Biochemist: This site on the L,D-TPase catalytic domain-containing protein from Hyphomicrobiales mixes greasy rings with charges of both signs. How does a minibinder cover the first without stranding the second?

The target sequence is MNFSEAEPKGSIVINTAERRLYYILGNGKALRYAVGVGKEGLEWAGRDTISSKKSWPEWRPPGEMRSREATKGRLLPARVEGGPNNPLGARALYIGNTLYRVHGTNQPWTVGQANSSGCIRMTNEDVIDLYDRVKVGAQIIVRH

The starting binder is RYFNPEEFAYLIFPPEGEEDYLDYARENFDEMYESMNSYIKDPKNRKEFLKQYGFKDLEDYEKFMKEFKEYLQ

Predicted starting complex, target first:
């Protein structure tokens, strides 16, 4: 699709107000993906790089959550292995030295809508496609 | 099915803050259920959804969601 760009080929541009992610192809072209934007996805805007990529990442419930539930007699797992029921879905792209992530989901119906959790989520099909294109070190720009 | 009602709650409704995940699920169940049902009106989405979560069919899905709603009470 057409996309007026100021960013290098191979960059990611996220517009959280639009709930869209763009992968820059060059020559005024970009791929456009729908995203869900959680609370953490709104806590940062700016420019950084993709620091690492993980296929089928494990999910670790926050330690505070696990402790809180344990006092109520509910034992949450220390980790959930990668798989279709995992909140991070099929792939994760990590940004800089932050916890900001672009990732898949176990809730595809939330993609393209307002969300209450997570950072930037995509359908697993879309994040797999993006993952295969993005290189570690690629520029990422997040705008609100 | 790949999860029981408790697992469904914390995997699908993980809270961002200090909320109890069951309270969060109770508060957000109706909106989530409506969104899920709208999503699976498309037959392609429905087939992938049932496979992804291990439901045998829509009847199994609807039975689970009723059990889950009762679990939240």
């Amino acid at each position: 699709m057409n996309f007026s760009e100021a960013e290098p080929k191979g960059s990611i541009v996220i517009n959280t107000a639009e709930r869209r992610l763009y992968y820059i192809l060059g020559n005024g072209k970009a791929l456009r993906y729908a995203v869900g934007v959680g609370k953490e996805g709104l806590e940062w805007a700016g420019r950084d790089t993709i620091s690492s990529k993980k296929s089928w990442p494990e999910w670790r419930p926050p330690g505070e959550m696990r402790s809180r539930e344990a006092t109520k007699g509910r034992l949450l797992p220390a980790r959930v292995e990668g798989g279709p029921n995992n909140p991070l879905g099929a792939r994760a792209l990590y940004i800089g030295n932050t916890l900001y992530r672009v990732h898949g989901t176990n809730q595809p119906w939330t993609v393209g809508q307002a969300n209450s959790s997570g950072c930037i989520r995509m359908t697993n099909e879309d994040v797999i496609d993006l993952y295969d294109r993005v290189k570690v070190g690629a520029q990422i720009i997040v705008r609100h | 099915r790949y999860f029981n009602p408790e697992e469904f709650a914390y995997l699908i409704f993980p809270p961002e803050g200090e909320e109890d995940y069951l309270d969060y699920a109770r508060e957000n169940f109706d909106e989530m259920y409506e969104s899920m049902n709208s999503y699976i009106k498309d037959p392609k989405n429905r087939k992938e959804f049932l496979k992804q979560y291990g439901f045998k069919d829509l009847e199994d899905y609807e039975k689970f969601m009723k059990e889950f709603k009762e679990y939240l009470q």

Structural biologist: All the structures and binding effects here are computed, and none is measured. Each step alters the template, the best binder so far.

Biochemist: What does E18D do?

Structural biologist: Binder Glu18 is in a loop, with no assignable contacts because the starting design has no reliable pose. The ranking holds level, and the pose stays unresolved.

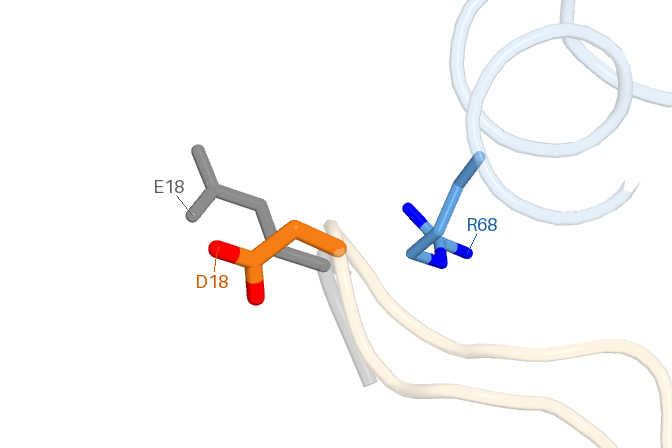
E18D near target Arg68, with the old side chain gray, the new one orange and target residues blue. Here and below, any dashes link polar atoms that lie close in one sampled model; the text goes by what most predictions agree on, which may be fewer bonds.

Biochemist: And next door, E19H?

Structural biologist: Binder Glu19 also lacks known partners. Predicted affinity is about the same, and histidine leaves the placement uncertain.

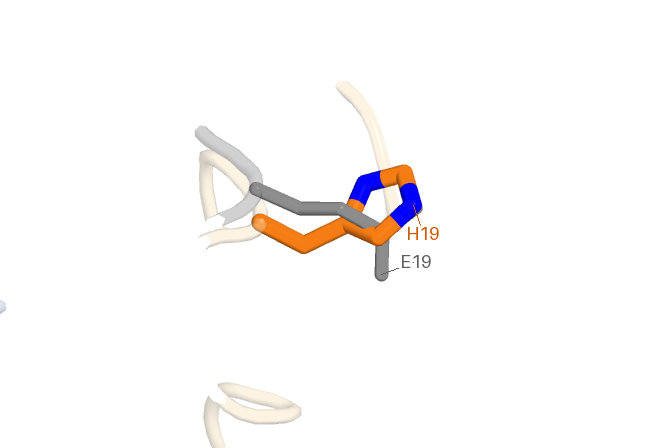
E19H, with no target residue close enough to draw.

Biochemist: What about I12F?

Structural biologist: Binder Ile12, in helix 1, has no dependable contacts either. This design ranks higher and becomes the template. A pose emerges, with Phe12 against target Asn106, Gln107 and Trp109 and its backbone hydrogen-bonded to Gln107. The broad ring probably supplies an anchor that isoleucine cannot.

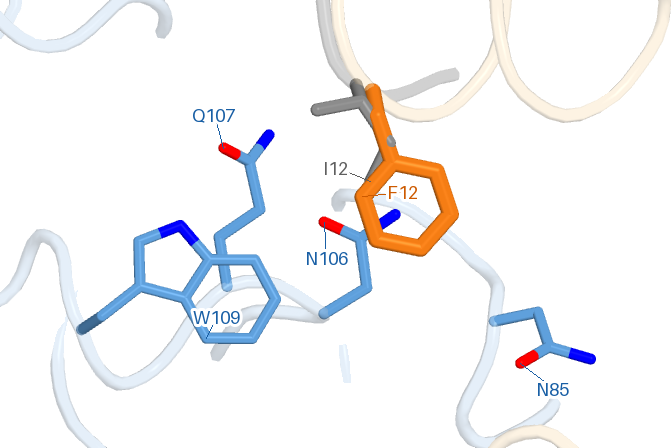
I12F beside target Asn85, Asn106, Gln107 and Trp109.

Biochemist: Does P14Q matter?

Structural biologist: Binder Pro14, in the loop, rests on target Trp59. The ranking hardly moves. Glutamine keeps that contact and adds target Pro87, without evident benefit.

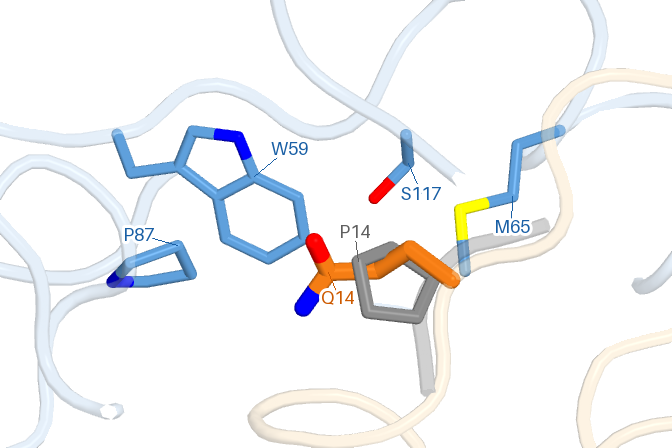
P14Q with target Trp59, Met65, Pro87 and Ser117.

Biochemist: And S35Q?

Structural biologist: Binder Ser35, in helix 2, touches target Trp109. Predicted affinity is essentially unchanged. Glutamine meets the same ring, and the template keeps serine.

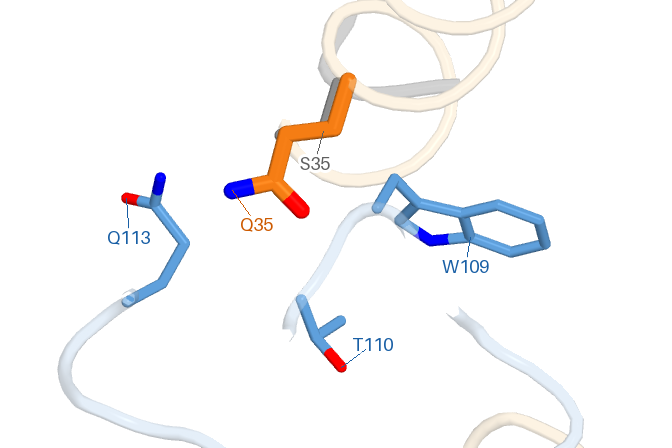
S35Q near target Trp109, Thr110 and Gln113.

Biochemist: What happens with L11V?

Structural biologist: Binder Leu11, in helix 1, nestles against target Trp59, Val80 and Pro87, and its backbone hydrogen-bonds to Asn106. The variant ranks lower and has no trustworthy pose. Valine may be too short to fill this nonpolar patch.

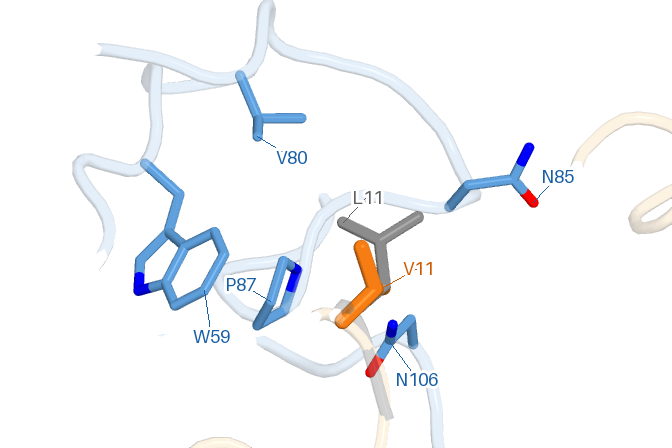
L11V among target Trp59, Val80, Asn85, Pro87 and Asn106.

Biochemist: How about L11E+Q52R?

Structural biologist: Binder Leu11 sits as before, while Gln52, in helix 3, lies on target Pro84 and hydrogen-bonds to its backbone. Predicted affinity is far lower, and the pose dissolves. Burying a carboxylate among greasy groups is likely costly, though the arginine may share the blame.

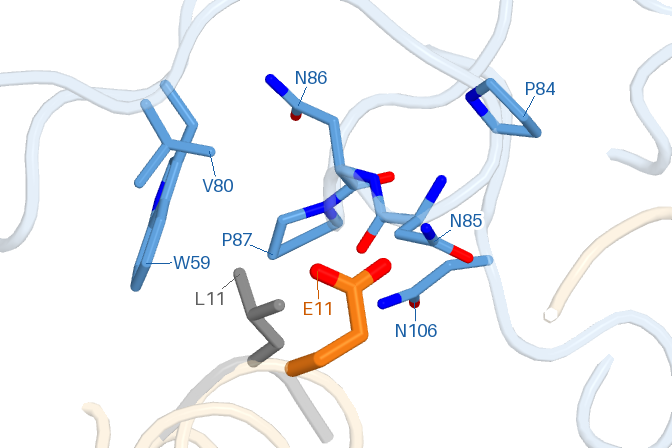
L11E laid onto the earlier pose, with target Trp59, Val80, Pro87 and nearby residues.

Biochemist: And L11F?

Structural biologist: The same leucine leaves its contacts with target Trp59, Val80 and Pro87. The design ranks lower, again with uncertain placement. Since smaller and larger nonpolar residues both lose, shape seems to matter as well as greasiness.

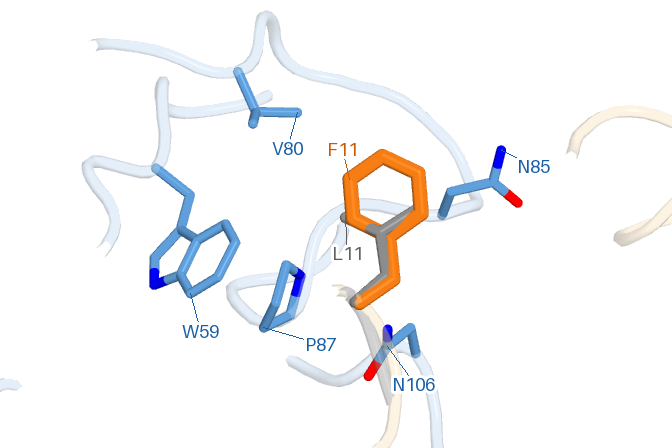
L11F among target Trp59, Val80, Asn85, Pro87 and Asn106.

Biochemist: What does D20S do?

Structural biologist: Binder Asp20, in the loop, forms salt bridges with target Lys72 and Arg74 but lies close to Glu69. Predicted affinity is higher, so serine enters the template. It hydrogen-bonds to target Glu69 and Arg74. Relieving the repulsion between acids apparently outweighs losing the salt bridges.

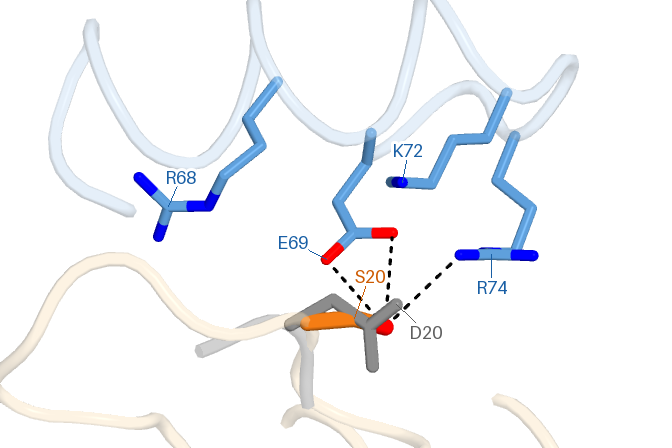
D20S facing target Arg68, Glu69, Lys72 and Arg74.

Biochemist: And E18R+Y21R?

Structural biologist: Binder Glu18 sits near target Glu64, and its backbone bonds to Arg68. Binder Tyr21, in helix 2, lies across target Met65, Glu69, Arg74 and Leu76, with a backbone bond to Glu69. The pair ranks far lower, with no credible pose. Losing the ring and adding positive charge near target arginines could both hurt, but the changes are not separated.

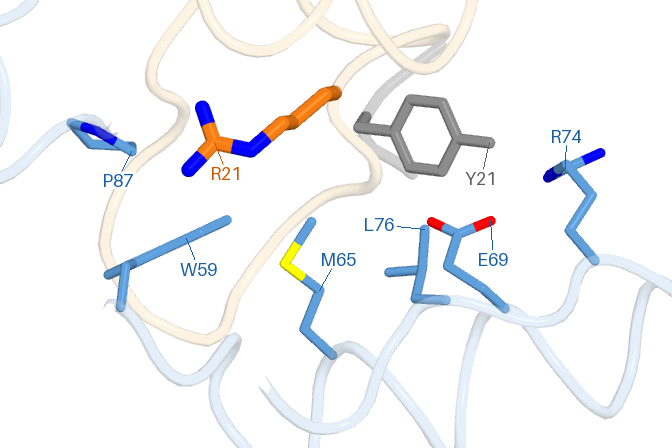
Y21R laid onto the earlier pose, with target Met65, Glu69, Arg74, Leu76 and nearby residues.

Biochemist: What about E18G?

Structural biologist: This removes the binder acid near target Glu64, at the residue bonded to Arg68. The ranking stays about the same. Glycine keeps the backbone bond, suggesting that the side chain contributes little.

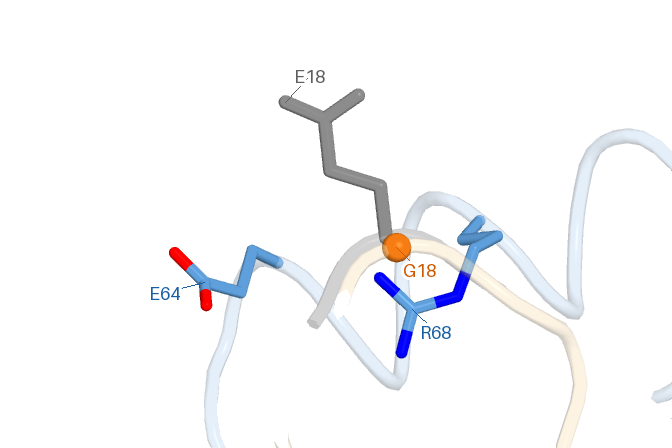
E18G near target Glu64 and Arg68.

Biochemist: And M32T?

Structural biologist: Binder Met32, in helix 2, only grazes target Gln107 and Trp109. Predicted affinity barely shifts. Threonine is just as peripheral, and methionine stays.

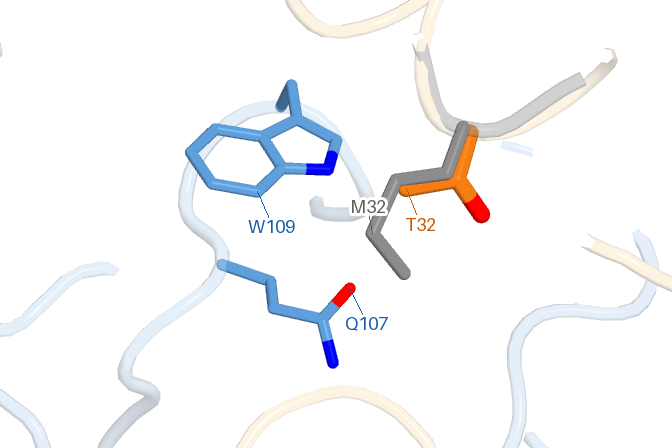
M32T near target Gln107 and Trp109.

Biochemist: How does P14Q+Y53F fare?

Structural biologist: Binder Pro14 rests on target Trp59. Binder Tyr53, in helix 3, touches target Trp109 and hydrogen-bonds to the Asn106 backbone. The combination ranks higher, and both changes carry forward. Gln14 meets target Trp59 and Pro87, while Phe53 contacts Asn85 and Trp109. Binder Met32 settles onto target Gln107, although binder Pro15 and Glu16 lose contacts. P14Q was neutral on an earlier template, which hints that shedding the hydroxyl helps, but Y53F is never tested alone.

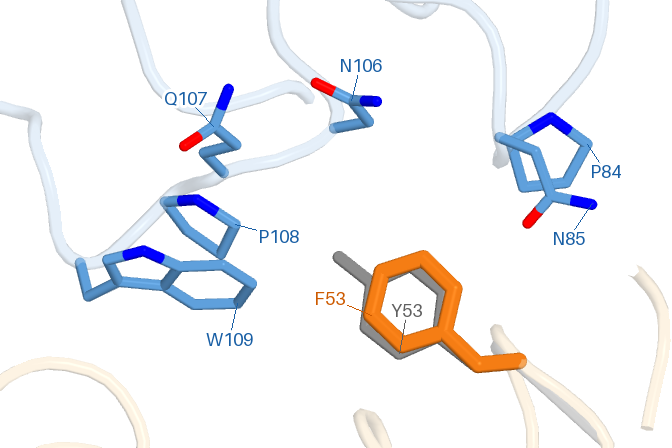
Y53F with target Asn85, Asn106, Trp109 and nearby residues.

Biochemist: And S35Q+F49L?

Structural biologist: Binder Ser35 and Phe49, the latter in helix 3, both touch target Trp109. Predicted affinity is higher, and the template takes both. The new residues still meet that ring. Target Asn85 gains hydrogen bonds from binder Gln52 and contact with Phe12, while losing Phe53; binder Met32 leaves target Gln107. The smaller leucine may let the helices reseat, though the credit could be shared.

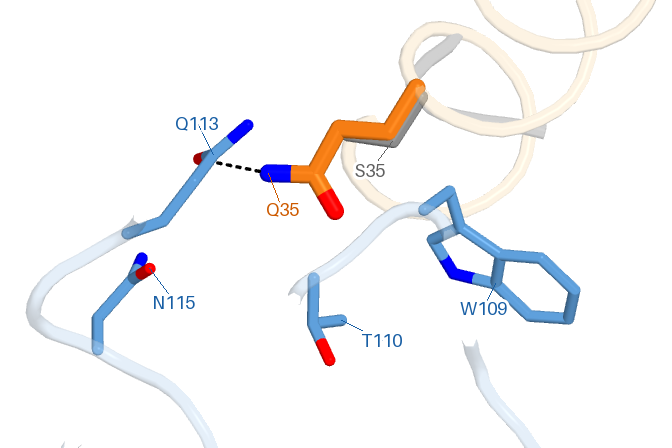
S35Q near target Trp109, Thr110, Gln113 and Asn115.

Biochemist: What comes of L11Y+E18D?

Structural biologist: Binder Leu11 now contacts target Trp59 and Val80, with its backbone bonded to Asn106, and binder Glu18 bonds to target Arg68. This ranks far lower. Both backbone bonds survive, but Tyr11 loses target Trp59, which binder Tyr10 picks up along with Met65. Binder Phe12 leaves target Asn85, and binder Gln52 leaves Pro84. A poorly fitting ring at position 11 is the likelier cause, consistent with L11F.

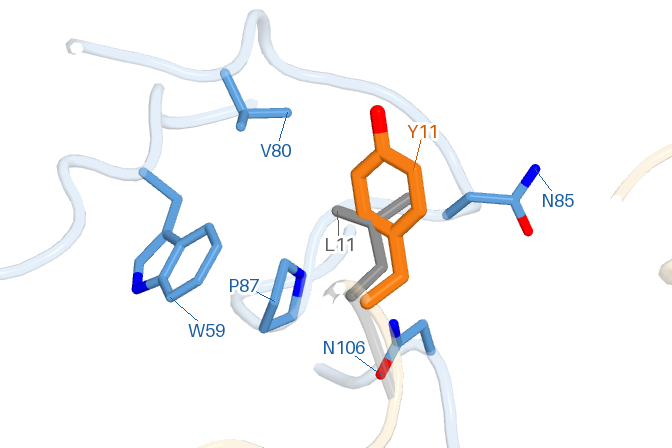
L11Y among target Trp59, Val80, Asn85, Pro87 and Asn106.

Biochemist: And Q35F?

Structural biologist: Binder Gln35 lies against target Trp109. With phenylalanine, predicted affinity is lower. The ring touches both Trp109 and target Gln113, so the contacts do not explain the loss.

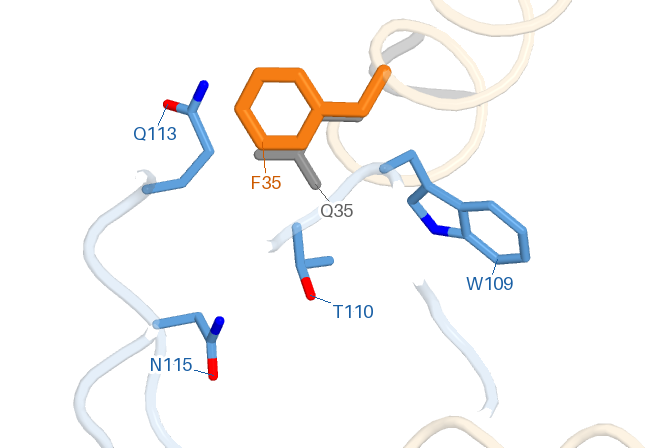
Q35F near target Trp109, Thr110, Gln113 and Asn115.

Biochemist: What about L49Y+Q52R?

Structural biologist: Binder Leu49 touches target Trp109, while binder Gln52 rests on target Pro84 and hydrogen-bonds to Asn85 and the backbones of Pro84 and Asn106. The variant ranks lower. Tyr49 shifts to target Pro108, and Arg52 stays on Pro84 but trades the hydrogen bonds for a salt bridge to Glu125. Binder Phe12 also loses target Asn85. One ion pair probably cannot repay all that, though neither change is isolated.

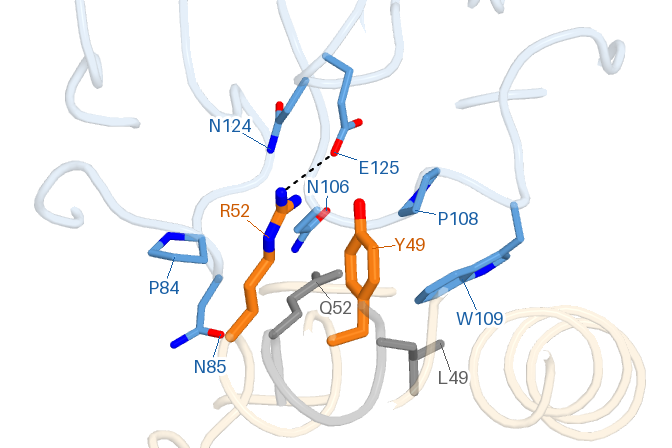
L49Y+Q52R with target Pro84, Asn85, Pro108, Trp109, Glu125 and nearby residues.

Biochemist: Which design comes out best overall?

Structural biologist: The template carrying I12F+P14Q+D20S+S35Q+F49L+Y53F ranks far higher than the start and has a confidently predicted interface.

Its sequence is RYFNPEEFAYLFFQPEGEESYLDYARENFDEMYEQMNSYIKDPKNRKELLKQFGFKDLEDYEKFMKEFKEYLQ

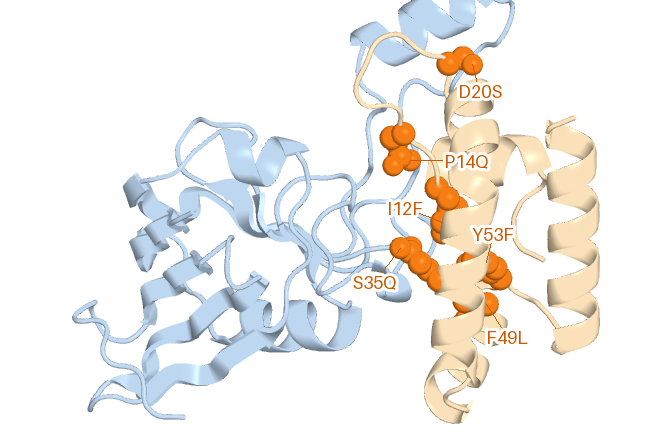
The final complex, with the target pale blue, the binder pale orange and side chains differing from the start as orange spheres.

Biochemist: So what does this target want from a binder?

Structural biologist: The predictions favor two neighboring anchors in the binder: leucine at 11, fitted against target Trp59 and Val80, and phenylalanine at 12, against target Asn106, Gln107 and Trp109. Binder Met32, Gln35, Met36, Tyr39, Leu49 and Phe53 complete a mostly nonpolar cradle for target Trp109, while binder Gln52 supplies hydrogen bonds around target Asn85.

On the charged side, the favored design lays binder Tyr21 across target Met65 and Leu76 and holds target Arg68 through the backbone of binder residues 17 to 19. Position 20 prefers serine to an acid, even though the final model shows it only touching target Lys72.

The predictions argue against replacing binder Leu11 or putting phenylalanine at 35. Less firmly, since these changes come only in pairs, they also discourage tyrosine at 49 and arginine at 21 or 52.